Scientist: The target is an SXP/RAL-2 family protein from Obtectomera with an Ani s 5-like cation-binding domain. Its sequence, possibly just one domain, is: MDSMDDIFKNLEKQGKTDVENLVQWMKDSKLIDTSKEQESKARKMFRDVQDVQRVELQKFKEIIEKLAAEQKKTVDQLTKQLAAEGPKFVNAAMAGINAFTDALKGK

The starting antibody Fv is: VH: QVQLVQSGAEVKKPGASVKVSCKGSGYTFKRYDMHWVRQAPGQRLEWIGEIYTYNGNARYNQKFKGRVTLTVDISASTAYMELSSLRSEDTAVYYCARSPLTRNQLDIWGQGTLVTVSS VL: DVVMTQSPLSLPVTPGEPASISCRSSQSLDDEDDYFELNWYLQKPGQSPQLLIYGVSKRASGVPDRFSGSGSGTDFTLKISRVEAEDVGVYYCMQDSGDSTTFGQGTKVEIK

This is the structural model for those sequences.
């Protein structure tokens, strides 16, 4: 079973660790709901990231820790949710489908 | 040079609609969100809404929800605001302003578009 | 909605003197909250607004260091250590708490 770390490294190899893709992964994994307000809040959790196009794994882990605390859940619960969705998300990110699908819905 | 250039002034009658455009240049358009803010004569700035240029999702000031629609055309590097069912109270200068994806900074503003609603 | 209340609404100044503008929110804006913003904008006569301060206290690019921001909770302040003639205009505070974005009424700064 691929860990969250393994999935993140795969996204990193694809150049898909930008804030937009990581937030989409969080949405697809149901760490946050799909409301526009929750998307806005999730994106702002990345406001101190040095490069919004190349988020580092450790920074993403820090964001997951913060989200877990806010939701009164464990980090292990959230990383398992991300890992469970991970293989589908990696395949869709390779094809660009998730970003394209969200753009169509937002029209 | 990073800039936002808006469409020209509009004069409308009550009940009509207006669509204001905002073209960005000198930066990667889809990497910044777009906000819309208006200012009636002698009044404070009033936030209308924002649109995420990456995916087209928008959120609105509740005051305008149901009358305002925000859209983007990424290939044209242009954002649009359409305001319907115009009233005289909608007479204002309408601004677009961009912000980084992760902060609501409004760091670059368009020149403003005067919309006058008169009978 | 979070209401932002500025004081004073009109601030006549003498060049070279300090100036201070207050902004109070109707709800606490927790500094430890990564998803709130408190910003200051200047609208010079006949111009679009420009960003001065973001994140309570951070100066935007190109903003002189005579401008500083501070505050926490419900109380925020913009200070100009030595006012210059080019500083005239209307100053707005703005908050974004993730649910809404609201501006203060504005403080008109002018040379007396």
């Amino acid at each position: 079973m691929d860990s969250m770390d393994d999935i993140f490294k795969n996204l990193e190899k694809q150049g898909k660790t930008d804030v937009e893709n990581l937030v989409q992964w969080m949405k697809d994994s149901k760490l946050i709901d799909t409301s526009k307000e929750q998307e806005s809040k999730a994106r702002k959790m990345f406001r101190d990231v040095q490069d919004v196009q190349r988020v580092e794994l450790q920074k993403f882990k820090e964001i997951i820790e913060k989200l877990a605390a806010e939701q009164k859940k464990t980090v292990d619960q959230l990383t398992k949710q991300l890992a469970a969705e991970g293989p589908k998300f990696v395949n869709a990110a390779m094809a660009g489908i998730n970003a394209f699908t969200d753009a169509l819905k937002g029209k | 040079q990073v800039q936002l250039v808006q469409s020209g002034a509009e004069v409308k009658k009550p009940g009509a609609s207006v669509k204001v455009s905002c073209k960005g240049s000198g930066y990667t358009f889809k990497r910044y969100d777009m906000h819309w803010v208006r200012q009636a004569p002698g009044q404070r700035l009033e936030w209308i809404g924002e649109i995420y240029t990456y995916n087209g999702n928008a959120r609105y000031n509740q005051k305008f929800k149901g009358r305002v629609t925000l859209t983007v055309d990424i290939s044209a590097s242009t954002a649009y605001m359409e305001l319907s069912s115009l009233r005289s109270e909608d007479t204002a200068v309408y601004y677009c302003a961009r912000s980084p994806l992760t902060r609501n900074q409004l760091d670059i503003w368009g020149q403003g578009t005067l919309v006058t609603v008169s009978s | 909605d979070v209401v932002m209340t500025q004081s004073p609404l009109s601030l006549p100044v003498t060049p070279g003197e300090p100036a201070s503008i207050s902004c109070r929110s109707s709800q606490s804006l927790d500094d430890e909250d990564d998803y709130f913003e408190l910003n200051w904008y200047l609208q010079k006569p006949g111009q679009s607004p420009q960003l001065l301060i973001y994140g309570v206290s951070k100066r935007a690019s190109g903003v002189p260091d005579r401008f500083s921001g501070s505050g926490s909770g419900t109380d925020f302040t913009l200070k100009i250590s030595r006012v210059e003639a080019e500083d005239v205009g209307v100053y707005y505070c703005m908050q974004d708490s993730g649910d809404s974005t609201t501006f203060g009424q504005g403080t008109k700064v002018e040379i007396k």

How does it sit?

Colleague: The structures and binding effects here all come from prediction, not laboratory measurement. Numbering is sequential along each chain, and binder residues carry VH or VL. VH Thr102 nestles against target Val19, Arg43, Phe46 and Arg47, while CDR-H2 lies along target Lys36, Glu39 and Ser40. VL Asp34, VL Glu37 and VL Asp96 form salt bridges with target Lys66, Arg47 and Lys44, respectively.

Scientist: That is our reference until a step beats it. VH Gly56 has no steady target contact. Is VH Gly56→Asn worth it?

Colleague: Probably not; binding is predicted to fall. No reliable pose emerges. The loop may need a backbone shape that glycine adopts more easily.

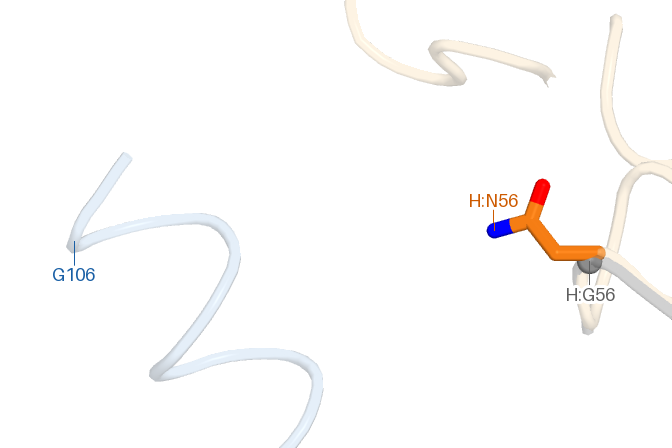
VH Gly56→Asn with target Gly106, showing the old side chain in gray, the new in orange and the target in blue. Each close-up shows one of several predicted models, with close polar atoms joined by dashes; the text counts only contacts that most of the models share.

Scientist: VH Arg103 pairs with target Asp48 and, despite their like charges, rests against Arg47 and hydrogen-bonds to its backbone. Does binding rise after VH Arg103→Tyr?

Colleague: No, predicted binding falls, and the binder's placement becomes uncertain. Tyrosine cannot keep the salt bridge, which may outweigh any relief from repulsion.

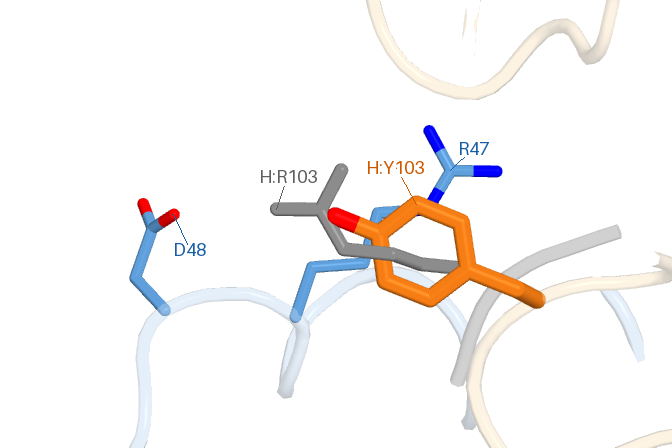
VH Arg103→Tyr with target Arg47 and Asp48.

Scientist: VH Arg31 forms a salt bridge with target Glu20 and leans on Gln53. Is VH Arg31→Tyr an improvement?

Colleague: No, a predicted regression. There is no dependable pose to inspect, but losing the positive charge beside target Glu20 is a plausible cause.

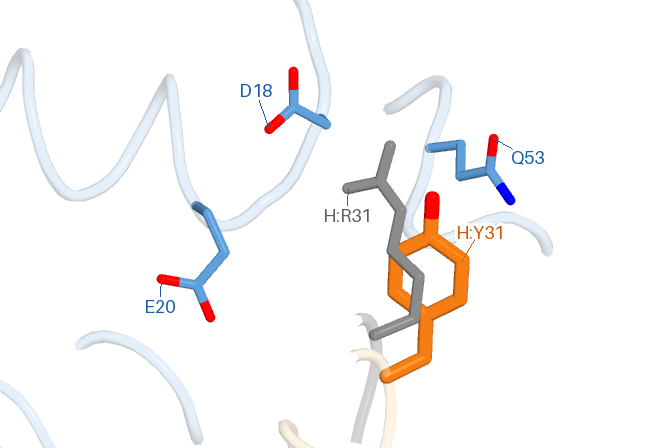
VH Arg31→Tyr with target Asp18, Glu20 and Gln53.

Scientist: Does the binder do better with VH Thr102→Gly, at the contact with target Val19, Arg43, Phe46 and Arg47?

Colleague: No, it is predicted to bind worse, with no clear placement. Removing the side chain probably leaves a gap and loosens CDR-H3.

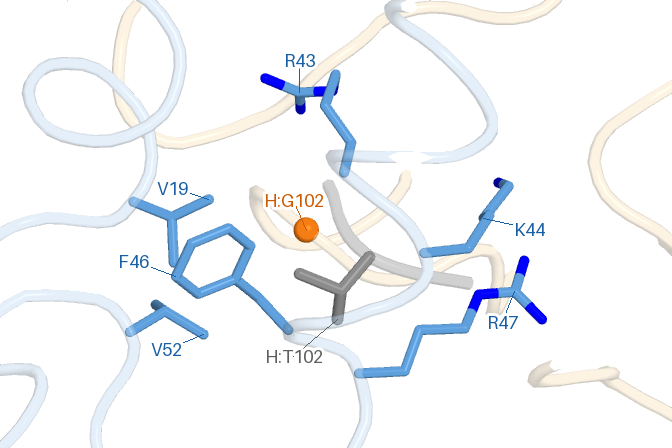
VH Thr102→Gly with target Val19, Arg43, Phe46 and Arg47.

Scientist: VL Gly98, in CDR-L3, only grazes target Glu37. Is VL Gly98→Val bad news for binding?

Colleague: No, the prediction is good news, and this becomes the reference. Valine rests against target Glu37, and elsewhere VH Tyr54 gains a hydrogen bond to target Asn21. The branched side chain may add contact surface and steady the loop.

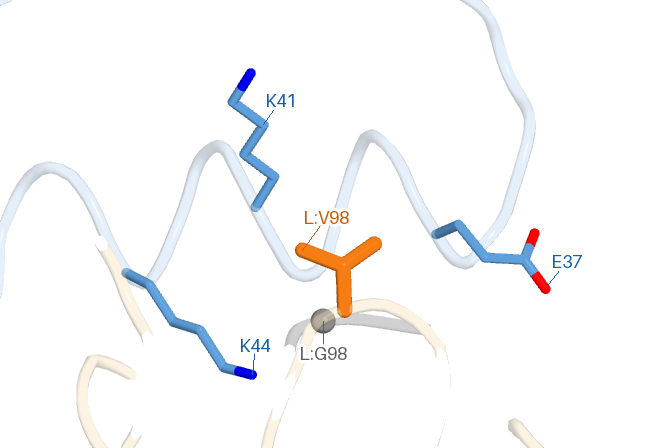
VL Gly98→Val with target Glu37, Lys41 and Lys44.

Scientist: VH Ala58 has a backbone hydrogen bond with target Lys36, VH Leu101 touches target Val19 and Glu20, and VL Ser97 brushes target Lys44. If I introduce VH Ala58→Met/VH Leu101→Tyr/VL Ser97→Asp, does binding go down?

Colleague: Yes, it is expected to drop. Methionine keeps the backbone bond, tyrosine adds contact with target Arg43, and aspartate gains a backbone hydrogen bond with Lys44. However, VL Asp99 now lies near the similarly charged target Glu37, and VH Arg59 leaves target Lys36. Those costs may outweigh the gains, though no single replacement can be blamed.

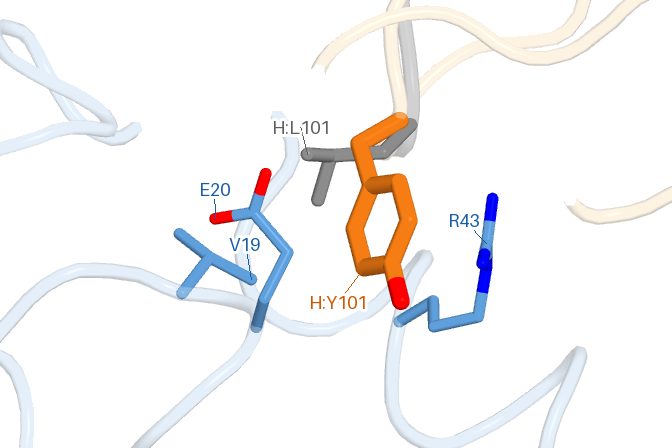
VH Leu101→Tyr with target Val19, Glu20 and Arg43.

Scientist: I'm thinking about VH Asn55→Ser/VH Leu101→Ile/VH Thr102→Met. The asparagine hydrogen-bonds to target Glu39, the leucine meets Val19 and Glu20, and the threonine occupies its niche by Phe46. Worth it?

Colleague: Probably not; binding is predicted to fall sharply, with no trustworthy pose. Methionine may crowd the niche, or serine may fall short of target Glu39, but this step cannot separate the effects.

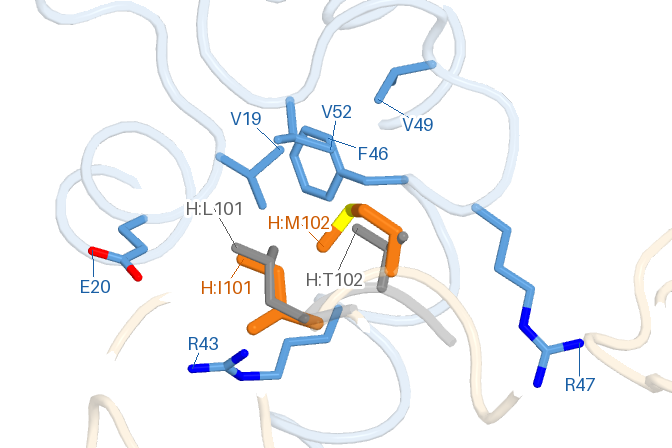
VH Leu101→Ile/VH Thr102→Met with target Val19, Glu20, Arg43, Phe46 and Arg47.

Scientist: With VL Val98 in place, VH Thr102 still meets target Val19, Arg43, Phe46 and Arg47. Does binding rise after VH Thr102→Gly in this background?

Colleague: No, computed binding falls steeply, and the pose is again unresolved. Losses in both backgrounds suggest that threonine's fit here matters.

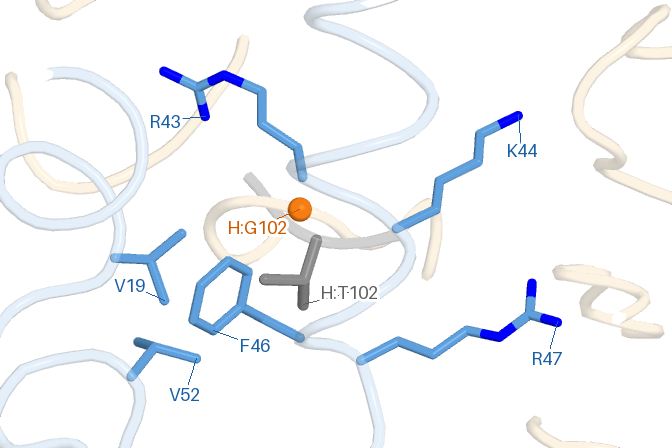
VH Thr102→Gly with target Val19, Arg43, Phe46 and Arg47.

Scientist: Is VH Leu101→Ile alone an improvement, where leucine lies against target Val19 and Glu20?

Colleague: Yes, a large predicted improvement, and the new reference. Isoleucine touches the same residues, and VH Asp33 now sits near the like charge of target Glu20, so the contacts don't explain the gain. Branching nearer the backbone may help shape CDR-H3. The earlier combined loss therefore probably involves VH Ser55, VH Met102 or both.

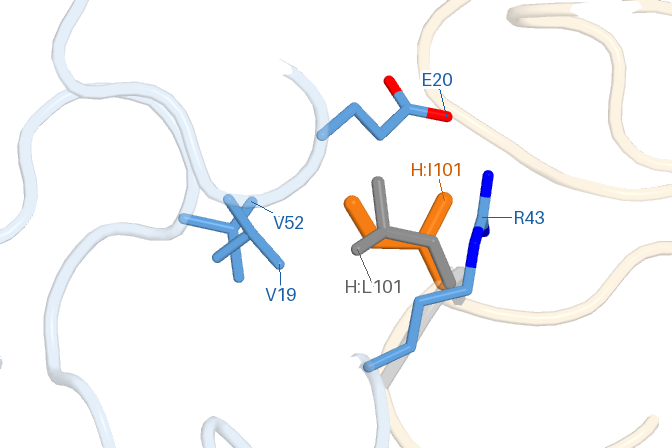
VH Leu101→Ile with target Val19, Glu20, Arg43 and Val52.

Scientist: VH Tyr52 lies against target Glu39 and Arg43, VH Tyr54 touches target Glu20, and VL Phe36 has a backbone hydrogen bond with target Arg47. Is binding better with VH Tyr52→Val/VH Tyr54→Arg/VL Phe36→Ala?

Colleague: No, it is modelled as far worse. Arginine gains salt bridges with target Asp18 and Glu20, but valine loses Glu39, alanine has no steady contact, and VH Arg59 leaves target Lys36 and Ser40. The aromatic rings may supply a fit that new charge pairs cannot replace.

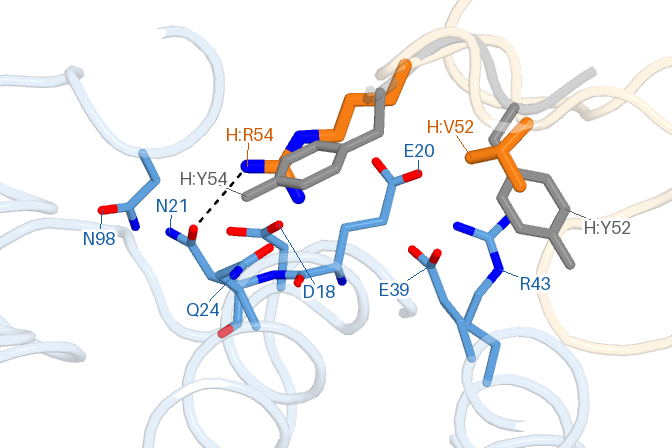
VH Tyr52→Val/VH Tyr54→Arg with target Asp18, Glu20, Asn21, Glu39 and Arg43.

Scientist: VH Asp33 pairs with target Arg43, VH Arg103 pairs with target Asp48, and VH Asn104 skims target Lys44. Is VH Asp33→Ser/VH Arg103→Val/VH Asn104→Phe bad news?

Colleague: Yes, very bad news for predicted binding. No convincing pose remains. Giving up those salt bridges while adding a bulky ring to CDR-H3 may be too disruptive.

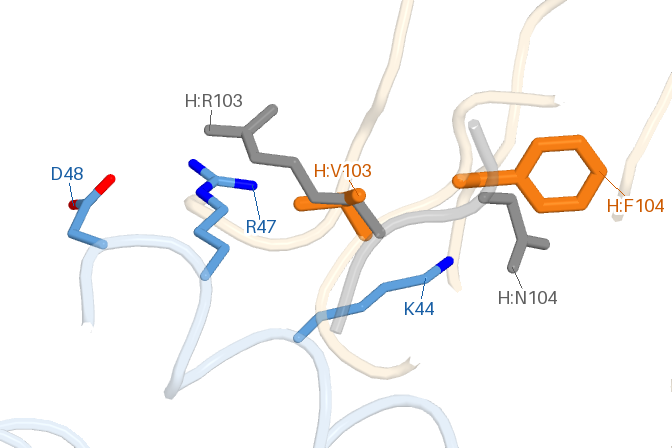
VH Arg103→Val/VH Asn104→Phe with target Lys44, Arg47 and Asp48.

Scientist: VH Arg59 touches target Lys36 and Ser40, close to the positive charge of Lys44. If I introduce VH Arg59→His, does binding go down?

Colleague: No, it is predicted to hold about steady, so the reference stays. Histidine keeps only the contact with target Lys36. Less repulsion may offset less packing.

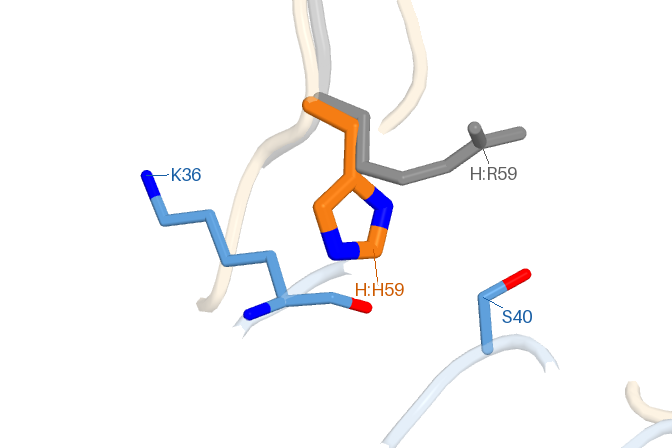
VH Arg59→His with target Lys36 and Ser40.

Scientist: VH Arg31 now hydrogen-bonds to target Gln53, and VH Arg103 meets target Arg47 and Asp48. VL Tyr35 covers target Lys41, Lys44 and Met45 and hydrogen-bonds to Glu70. Is VH Arg31→Asn/VH Arg103→Gly/VL Tyr35→Phe worth it?

Colleague: Probably not; a large fall in binding is predicted. Asparagine retains target Gln53, but glycine makes no lasting contact, and phenylalanine loses Lys44 and Glu70. VL Phe36 also loses its backbone bond with target Arg47. The cost is probably shared among these losses.

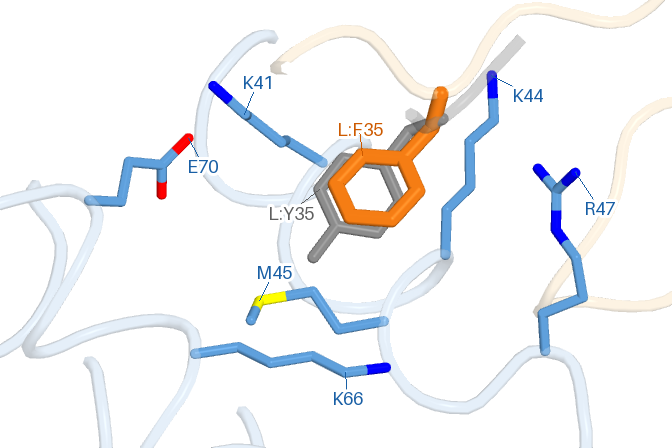
VL Tyr35→Phe with target Lys41, Lys44, Met45 and Glu70.

Scientist: VH Asp33 pairs with target Arg43 but lies near Glu20. VH Ala58 and VL Asp34 have backbone hydrogen bonds with target Lys36 and Arg47, respectively. Does binding rise after VH Asp33→Leu/VH Ala58→Glu/VL Asp34→Glu?

Colleague: Yes, predicted binding rises, and all three enter the reference. VH Glu58 forms a salt bridge with target Lys36, and VL Glu34 with target Lys66, though near Glu70. Leucine hardly reaches target Arg43, which pairs with VH Glu50 instead. VH Arg31 regains target Glu20, while VH Arg103 loses target Asp48. Better overall charge matching is a likely reason, but no replacement is isolated.

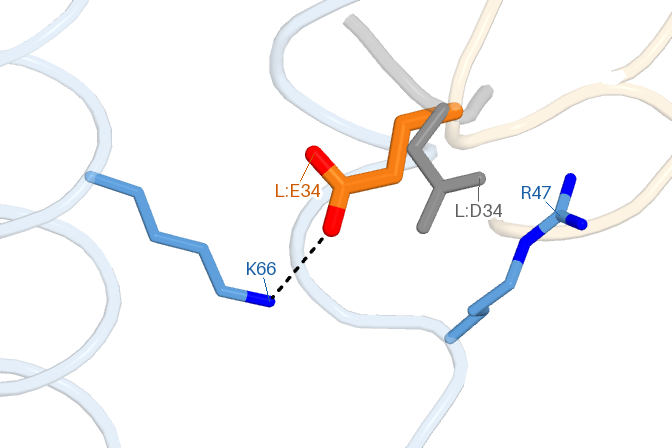
VL Asp34→Glu with target Arg47 and Lys66.

Scientist: VH Asn57 rests on target Lys36 and hydrogen-bonds to Glu39. Is VH Asn57→Lys an improvement?

Colleague: No, a computed regression. Lysine trades those contacts for a hydrogen bond to the backbone of target Thr34 and approaches Lys27. Repulsion and the lost contacts probably both contribute.

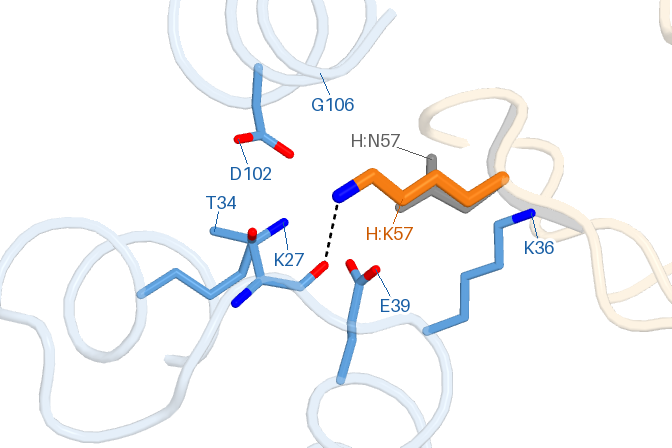
VH Asn57→Lys with target Lys27, Thr34, Lys36 and Glu39.

Scientist: Which variant ranks highest overall?

Colleague: The one carrying VH Asp33→Leu/VH Ala58→Glu/VH Leu101→Ile/VL Asp34→Glu/VL Gly98→Val. It is predicted to bind far better than the start, with a confidently modelled interface. Its sequence is: VH: QVQLVQSGAEVKKPGASVKVSCKGSGYTFKRYLMHWVRQAPGQRLEWIGEIYTYNGNERYNQKFKGRVTLTVDISASTAYMELSSLRSEDTAVYYCARSPITRNQLDIWGQGTLVTVSS VL: DVVMTQSPLSLPVTPGEPASISCRSSQSLDDEDEYFELNWYLQKPGQSPQLLIYGVSKRASGVPDRFSGSGSGTDFTLKISRVEAEDVGVYYCMQDSVDSTTFGQGTKVEIK

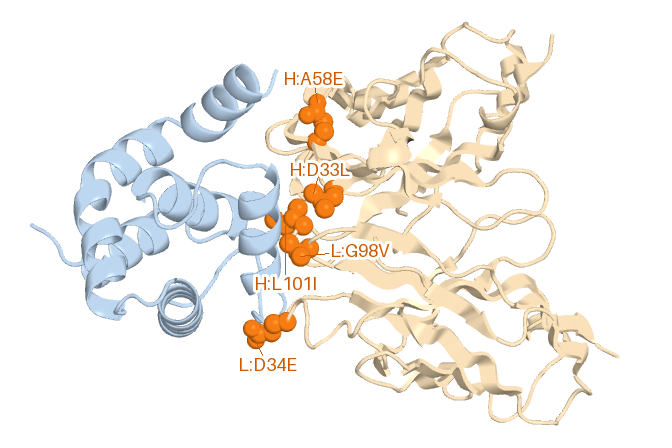
The whole final complex, with the target pale blue, the binder pale orange and side chains that differ from the start as orange spheres.

Scientist: What does this target want from a binder?

Colleague: The predictions favor compact, branched side chains: VH Ile101 and VH Thr102 against the target surface around Val19 and Arg43, and VL Val98 in CDR-L3. Single replacements support each choice.

They also favor acids facing the target's positive charges: VH Glu50 at Arg43, VH Glu58 at Lys36, VL Glu34 at Lys66, VL Glu37 at Arg47 and VL Asp96 at Lys44. That pattern rests on contacts and a combined step, as does the preference for neutral VH Leu33 over an acid near target Glu20.

Keeping VH Arg31, VH Gly56, VH Asn57 and VH Arg103 is favored too, as, less certainly, is keeping the aromatic rings of CDR-H2 and CDR-L1. The predictions argue against stripping the side chain from VH Thr102, putting lysine at VH position 57, or assuming that extra salt bridges make up for lost packing.